Student: The target is a thioredoxin domain-containing protein from Bacillaceae.

Target sequence: MKNILSHKTGINIGDELPDLYFFQLDGTKVDLIKDESYILIFVSNYCLYCIDLLPEVEKIKDVSKKHKLILFSTGDSEDNIEMKKYFNWKFPVIHLTEDEMEKYFKIVKQPFCIITNKNKVKQKGVIYNHKDFIAMFNLL

Starting binder: LEELRGEIELIARLYERYARRYGIDAREFLAEVRREVAAIRSEEALRARLHAFLREFREFAARELAR

Computed backbone of the complex, before any changes:
């Protein structure tokens, strides 16, 4: 369910992603590459709407061959390993705290999605399912 | 079919962790869902049960937290 506040949080449309890198649980470094386009999804494992989104993330990834998906999760290492293994996700799953999501991406509500083209934010907002994502993606 | 059953089981485990974090006793609720899911033989019916499961747990958790 979208509300007016979801348009006021998250990096502003037209702005660049921060120059950041992250580490996956296995120590693999993930850089946000300026020439790449991304679907960034932010979830908390203590948020029911976020848990409910997880089965749909692969469908969201499959919407675009151009965009690389990265999942940011507040889940501990056990949760993130189990989720990635069970869903057979091939995209990175990266741990961030809620404070880090706010600090780096200005996000205070989850589940949240940011869509970028070549380092610029094109769309952002709360999504609860694949249908919400499609509606957002079609505004590109 | 087995992939969808596994998906439902993973969600149930995540709901168990949610429940423990917030002091909710979800054991009976989840046991009933597991029994129902084990009996379903149709992918279409199982997807419908998954959608109902998600909605039902959210309502259950809201009632438990309101106490």
């Amino acid at each position: 369910m979208k509300n007016i506040l979801s348009h006021k949080t998250g990096i502003n449309i037209g702005d660049e992603l921060p120059d950041l890198y992250f580490f996956q649980l296995d120590g693999t470094k993930v850089d946000l590459i300026k020439d790449e386009s991304y679907i960034l999804i932010f979830v908390s494992n203590y948020c029911l709407y976020c848990i409910d989104l997880l089965p749909e993330v692969e469908k969201i990834k499959d919407v675009s061959k151009k965009h690389k998906l990265i999942l940011f999760s507040t889940g501990d290492s056990e949760d993130n390993i189990e989720m990635k293994k069970y869903f057979n996700w091939k995209f990175p799953v990266i741990h961030l705290t809620e404070d880090e999501m706010e600090k780096y991406f200005k996000i205070v509500k989850q589940p949240f999605c940011i869509i970028t083209n070549k380092n610029k934010v094109k769309q952002k907002g709360v999504i609860y399912n694949h249908k919400d994502f499609i509606a957002m993606f079609n505004l590109l | 079919l087995e992939e969808l059953r596994g998906e439902i089981e993973l969600i149930a485990r995540l709901y168990e962790r949610y429940a423990r974090r917030y002091g909710i006793d979800a054991r009976e609720f989840l046991a009933e869902v597991r029994r129902e899911v084990a009996a379903i033989r149709s992918e279409e019916a199982l997807r419908a049960r998954l959608h109902a499961f998600l909605r039902e747990f959210r309502e259950f958790a809201a009632r438990e937290l309101a106490r």

Tutor: Every structure and binding outcome here is computed from a model rather than measured.

Student: What comes of changing the binder's glycine 6 to lysine, arginine 21 to histidine and leucine 54 to glutamine?

Tutor: This variant is computed to be strongly favorable and becomes the incumbent, the design to build on. Lys6 rests against target Tyr86, which glycine only grazes, and binder Ile11 gains target Ile51. His21 and Gln54 keep their predecessors' target partners, Tyr46 and Asp52. Polar glutamine may suit that acidic neighbor better than leucine, but no single edit can take the credit.

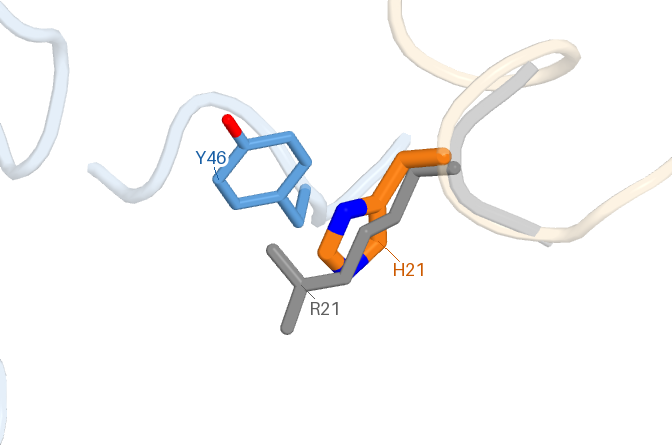
Arginine 21 to histidine beside target Tyr46, with the old side chain gray, the new orange and the target blue. In every panel, a dashed line is a polar contact in that particular model; the description keeps to bonds found in a majority of the models.

Student: And leucine 10 to phenylalanine with glutamate 32 to glycine?

Tutor: The pair is computed to be neutral, so the incumbent stays. Phe10 adds target Met83 to leucine's partners Glu82, Tyr86 and Phe87, but packing slips elsewhere, including binder Glu7 against target Phe87. Position 32 makes no lasting target contact.

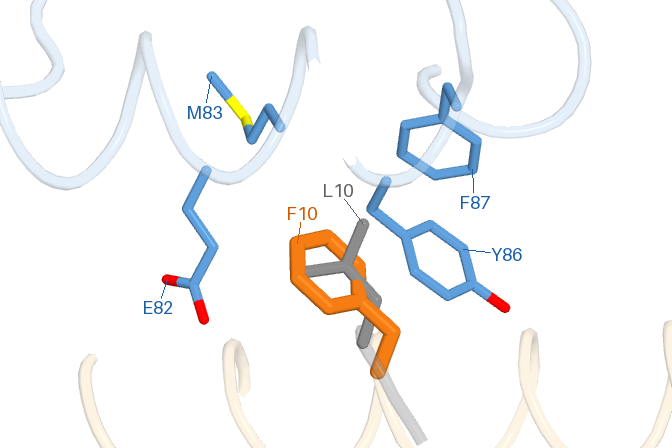
Leucine 10 to phenylalanine among target Glu82, Met83, Tyr86 and Phe87.

Student: What about tyrosine 15 to lysine?

Tutor: That edit is computed to be favorable and joins the incumbent. Lysine preserves the packing against target Leu48 and Ile51 while replacing a hydrogen bond to target Asp52 with a salt bridge. Its hydrocarbon stem and charged tip plausibly suit a greasy patch bordered by an acid.

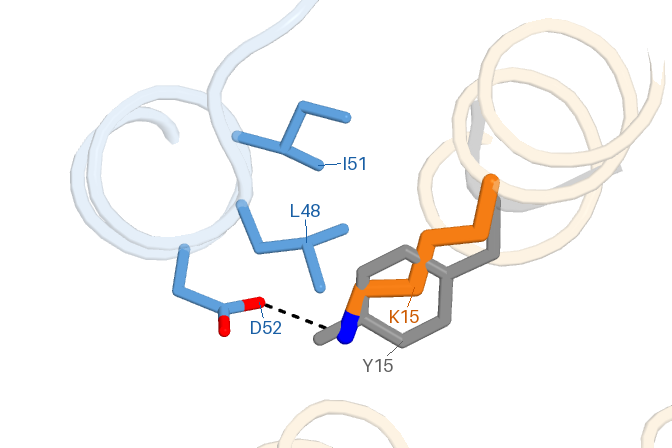
Tyrosine 15 to lysine near target Leu48, Ile51 and Asp52.

Student: Lysine 6 to isoleucine, plus tyrosine 18 to leucine?

Tutor: Little change is computed, and neither is kept. Ile6 still meets target Tyr86. Leu18 holds target Tyr46 and Leu48 and adds Cys47 and Ile51, but binder Ile11 loses Ile51, so packing may simply be redistributed.

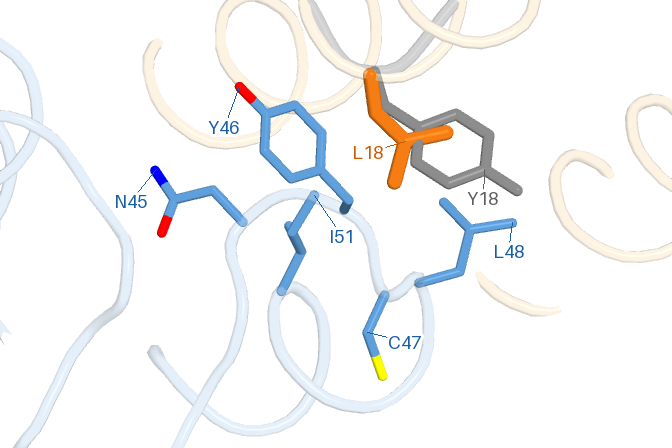
Tyrosine 18 to leucine beside target Tyr46, Cys47, Leu48 and Ile51.

Student: How do lysine 6 to phenylalanine and arginine 17 to valine fare?

Tutor: They are computed to be unfavorable. Phe6 stays against target Tyr86, but short, uncharged Val17 forfeits salt bridges to target Asp79 and Glu82 and only brushes Tyr46. That loss is a likely cause, though it is not isolated.

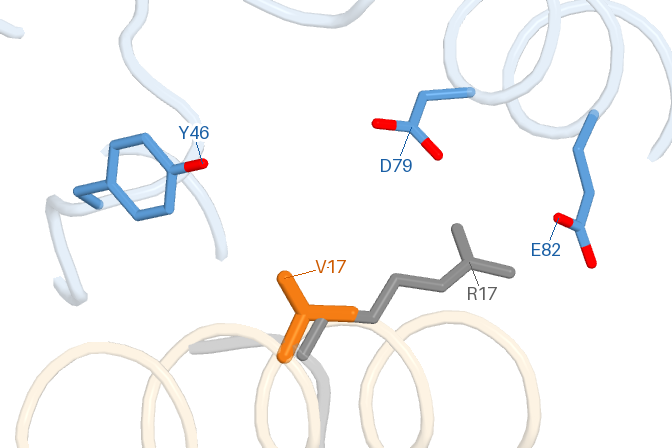
Arginine 17 to valine with target Tyr46, Asp79 and Glu82.

Student: And arginine 13 to lysine with phenylalanine 57 to glutamine?

Tutor: The result is computed to be strongly unfavorable. Lys13 loses the salt bridge to target Glu82. Gln57 still touches target Leu48, but a polar amide is probably a poorer partner for leucine than an aromatic ring. Either edit could contribute.

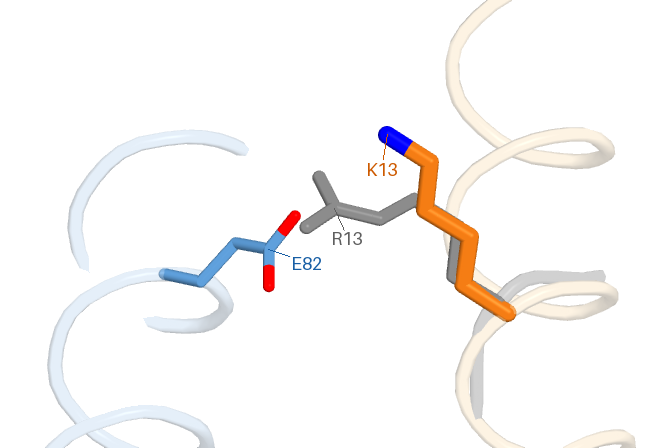
Arginine 13 to lysine near target Glu82.

Student: What of lysine 15 to tyrosine, histidine 21 to arginine and tyrosine 22 to arginine?

Tutor: Together they are computed to be highly unfavorable. Tyr15 trades the salt bridge with target Asp52 for a hydrogen bond, undoing the earlier gain, and Arg22 loses tyrosine's hydrogen bond to the backbone of target Tyr46. A new bridge from Arg21 to target Asp79 apparently cannot compensate.

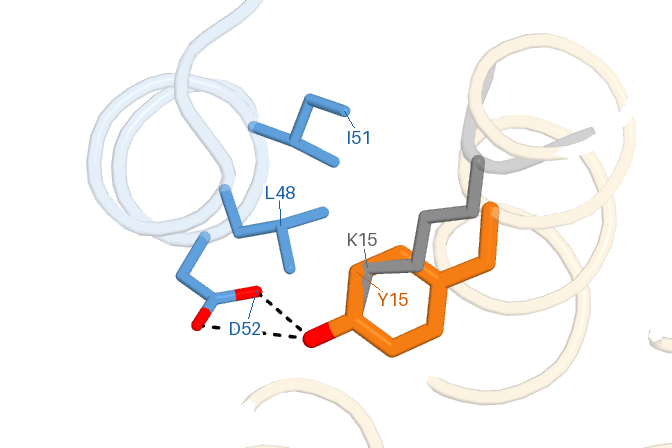
Lysine 15 to tyrosine beside target Leu48, Ile51 and Asp52.

Student: Serine 42 to aspartate?

Tutor: It is computed to be neutral and is left out. Neither side chain at this loop position engages the target steadily. Binder Arg13 gains a hydrogen bond to target Tyr86, without evident benefit.

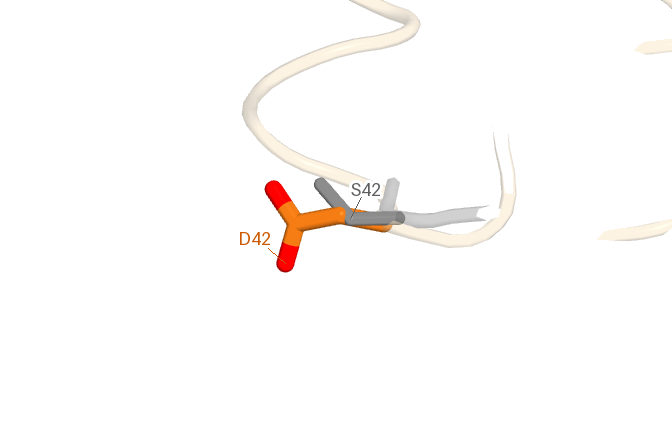
Serine 42 to aspartate, with no target residue close enough to draw.

Student: What does arginine 13 to methionine do?

Tutor: This too is computed to be neutral, so arginine stays. Methionine gives up the salt bridge and merely skims target Glu82 and Tyr86. The bridge therefore looks dispensable, which shifts suspicion toward binder Gln57 in the earlier pair.

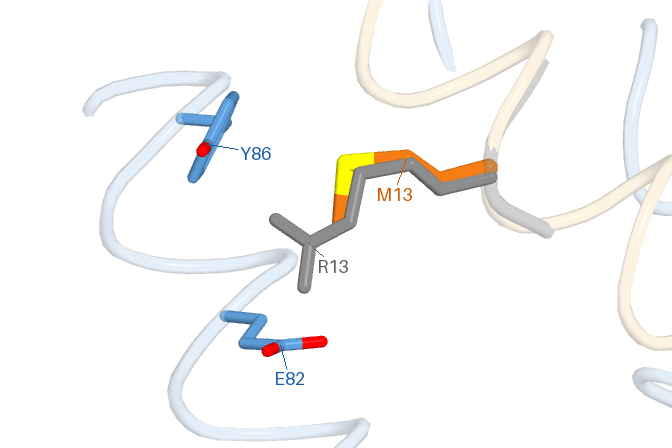
Arginine 13 to methionine near target Glu82 and Tyr86.

Student: How about isoleucine 11 to leucine and tyrosine 18 to valine?

Tutor: That combination is computed to be markedly unfavorable. Leu11 keeps target Pro55 but loses Ile51. Val18 still reaches target Tyr46 and Leu48, while binder Tyr22 stops packing against Tyr46 and binder Leu10 loses target Met83. Neutral variants also lose that Ile51 contact, so the broader thinning of packing seems a better explanation.

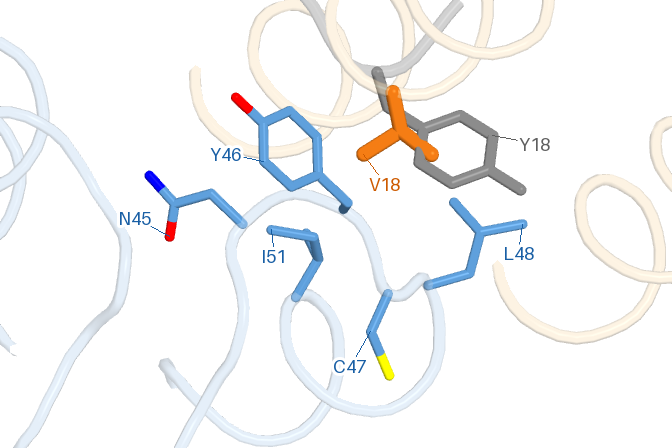
Tyrosine 18 to valine with target Tyr46, Leu48 and Ile51.

Student: And lysine 6 to phenylalanine, lysine 15 to leucine and alanine 61 to leucine?

Tutor: This variant is computed to be strongly unfavorable. No reliable bound arrangement emerges, so contacts cannot explain it. Leucine cannot form Lys15's salt bridge to target Asp52, but blaming that is conjecture.

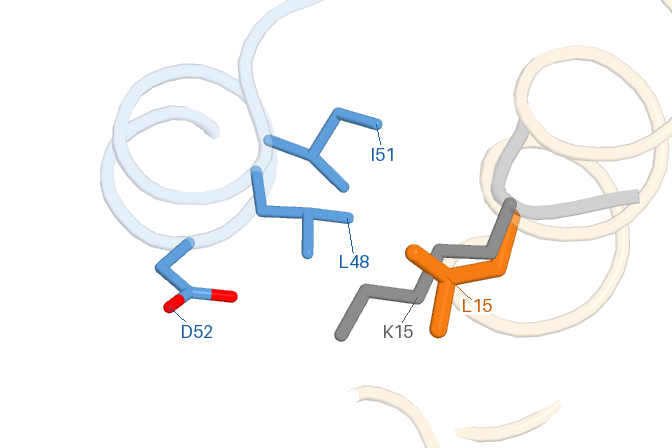
Lysine 15 to leucine with target Leu48, Ile51 and Asp52.

Student: Arginine 13 to lysine, together with tyrosine 22 to arginine?

Tutor: The effect is computed to be unfavorable. Here Lys13 keeps the bridge to target Glu82, whereas Arg22 loses both the packing and the backbone hydrogen bond with target Tyr46. This suggests that binder Tyr22 matters, although it is not changed alone.

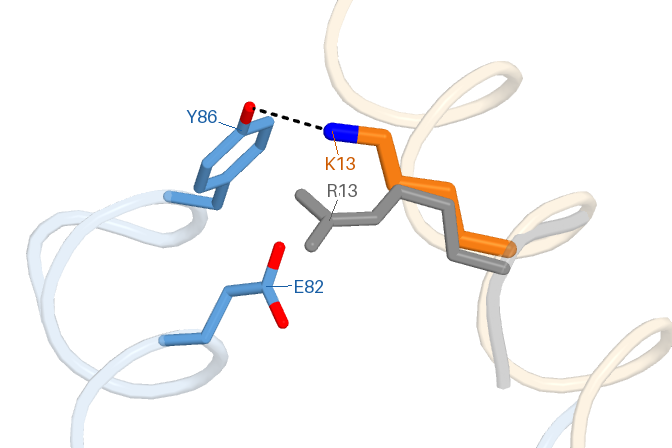
Arginine 13 to lysine beside target Glu82 and Tyr86.

Student: What about leucine 10 to phenylalanine with arginine 67 to lysine?

Tutor: They are computed to make little difference, and the incumbent stands. Phe10 touches the same target residues as leucine, and position 67 has no steady partner. Binder Lys6 and Glu7 gain backbone hydrogen bonds to target Tyr86, perhaps offset by lost packing nearby.

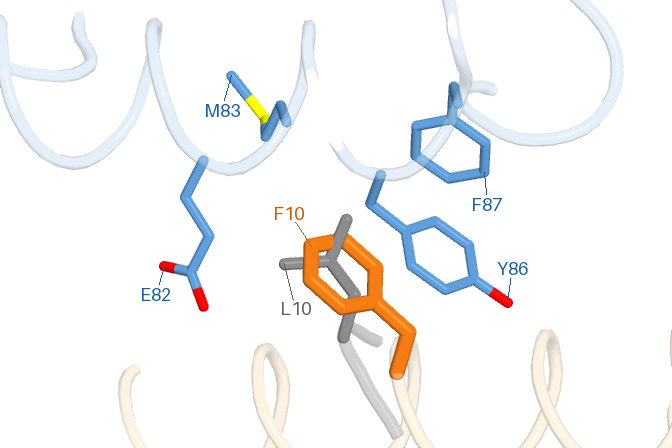
Leucine 10 to phenylalanine with target Glu82, Met83, Tyr86 and Phe87.

Student: And leucine 10 to lysine, lysine 15 to alanine and histidine 21 to phenylalanine?

Tutor: These are computed to be highly unfavorable. The binder's placement is too uncertain to read contacts from. Putting a charge near target Met83 and Phe87 while removing one beside target Asp52 could plausibly hurt.

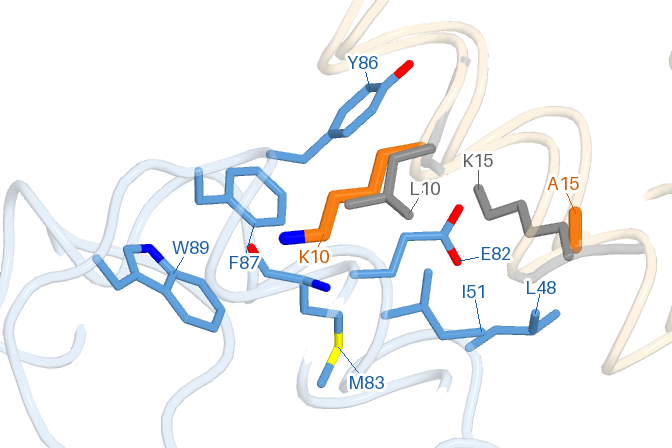
Leucine 10 to lysine and lysine 15 to alanine, laid onto the incumbent's pose near target Leu48, Ile51, Met83 and Phe87.

Student: What happens with glutamine 54 to aspartate?

Tutor: On its own, it is computed to be strongly unfavorable. Asp54 places a negative charge close to target Asp52, so repulsion is the likely reason. Binder Lys15 also loses its packing against target Leu48.

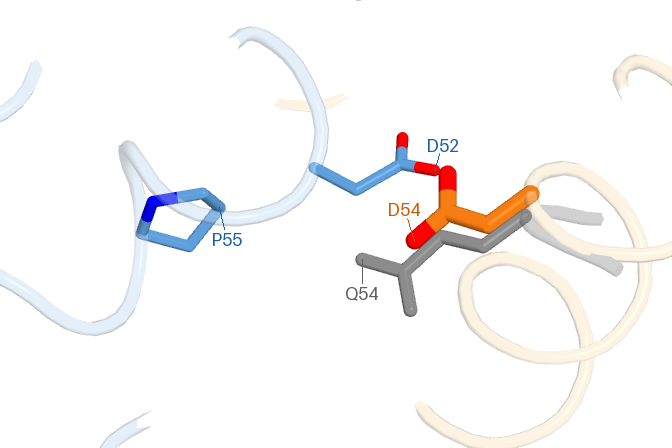
Glutamine 54 to aspartate near target Asp52 and Pro55.

Student: How about lysine 6 to serine with leucine 10 to phenylalanine?

Tutor: The pair is computed to be favorable, and both enter the incumbent. Where lysine leans on target Tyr86, Ser6 hydrogen-bonds to it through both backbone and side chain. Phe10 keeps leucine's partners. Since the other Phe10 variants are neutral, serine's small hydroxyl side chain may make the difference, alone or together with the ring.

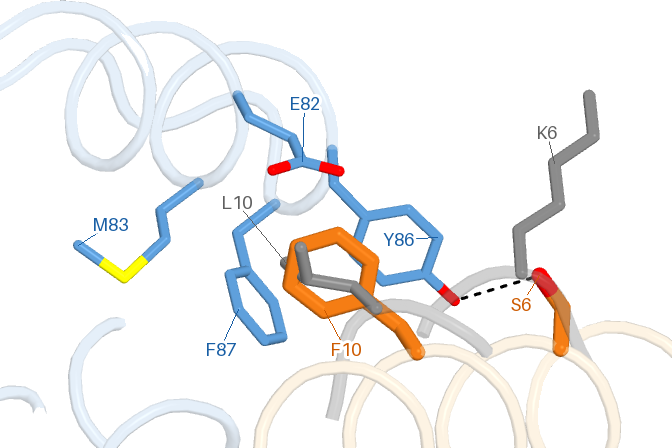
Lysine 6 to serine and leucine 10 to phenylalanine beside target Glu82, Met83, Tyr86 and Phe87.

Student: Which design is best overall?

Tutor: This incumbent, computed to be strongly favorable against the start, with a confidently predicted interface. It carries Ser6, Phe10, Lys15, His21 and Gln54.

Final binder: LEELRSEIEFIARLKERYARHYGIDAREFLAEVRREVAAIRSEEALRARLHAFQREFREFAARELAR

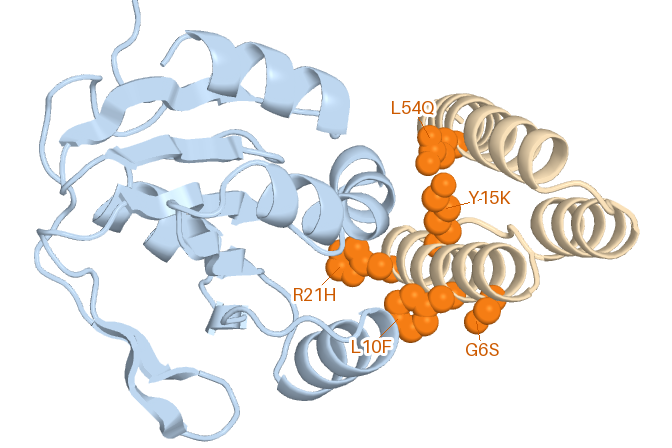
The final complex, target pale blue and binder pale orange, with side chains that differ from the start as orange spheres.

Student: So what does this target want from a binder?

Tutor: The predictions favor hydrophobic packing edged with positive charge, mostly along the binder's first helix. Binder Ile11, Leu14 and Tyr18, with Phe57 from the third helix, cover target Tyr46, Leu48, Ile51 and Pro55. Leucine or phenylalanine at position 10 suits target Met83 and Phe87. Binder Lys15 and Arg58 pair with target Asp52, and binder Arg17 with target Asp79 and Glu82. Hydroxyl-bearing Ser6 and Tyr22 supply hydrogen bonds to target Tyr86 and Tyr46, while position 13 can do without its charge.

The clearest thing to avoid is an acid at binder position 54, where neutral glutamine fits. Less certainly, because those edits come in combinations, the predictions argue against removing the charge at 15 or 17, replacing Tyr22, making 57 polar, or pairing Leu11 with Val18.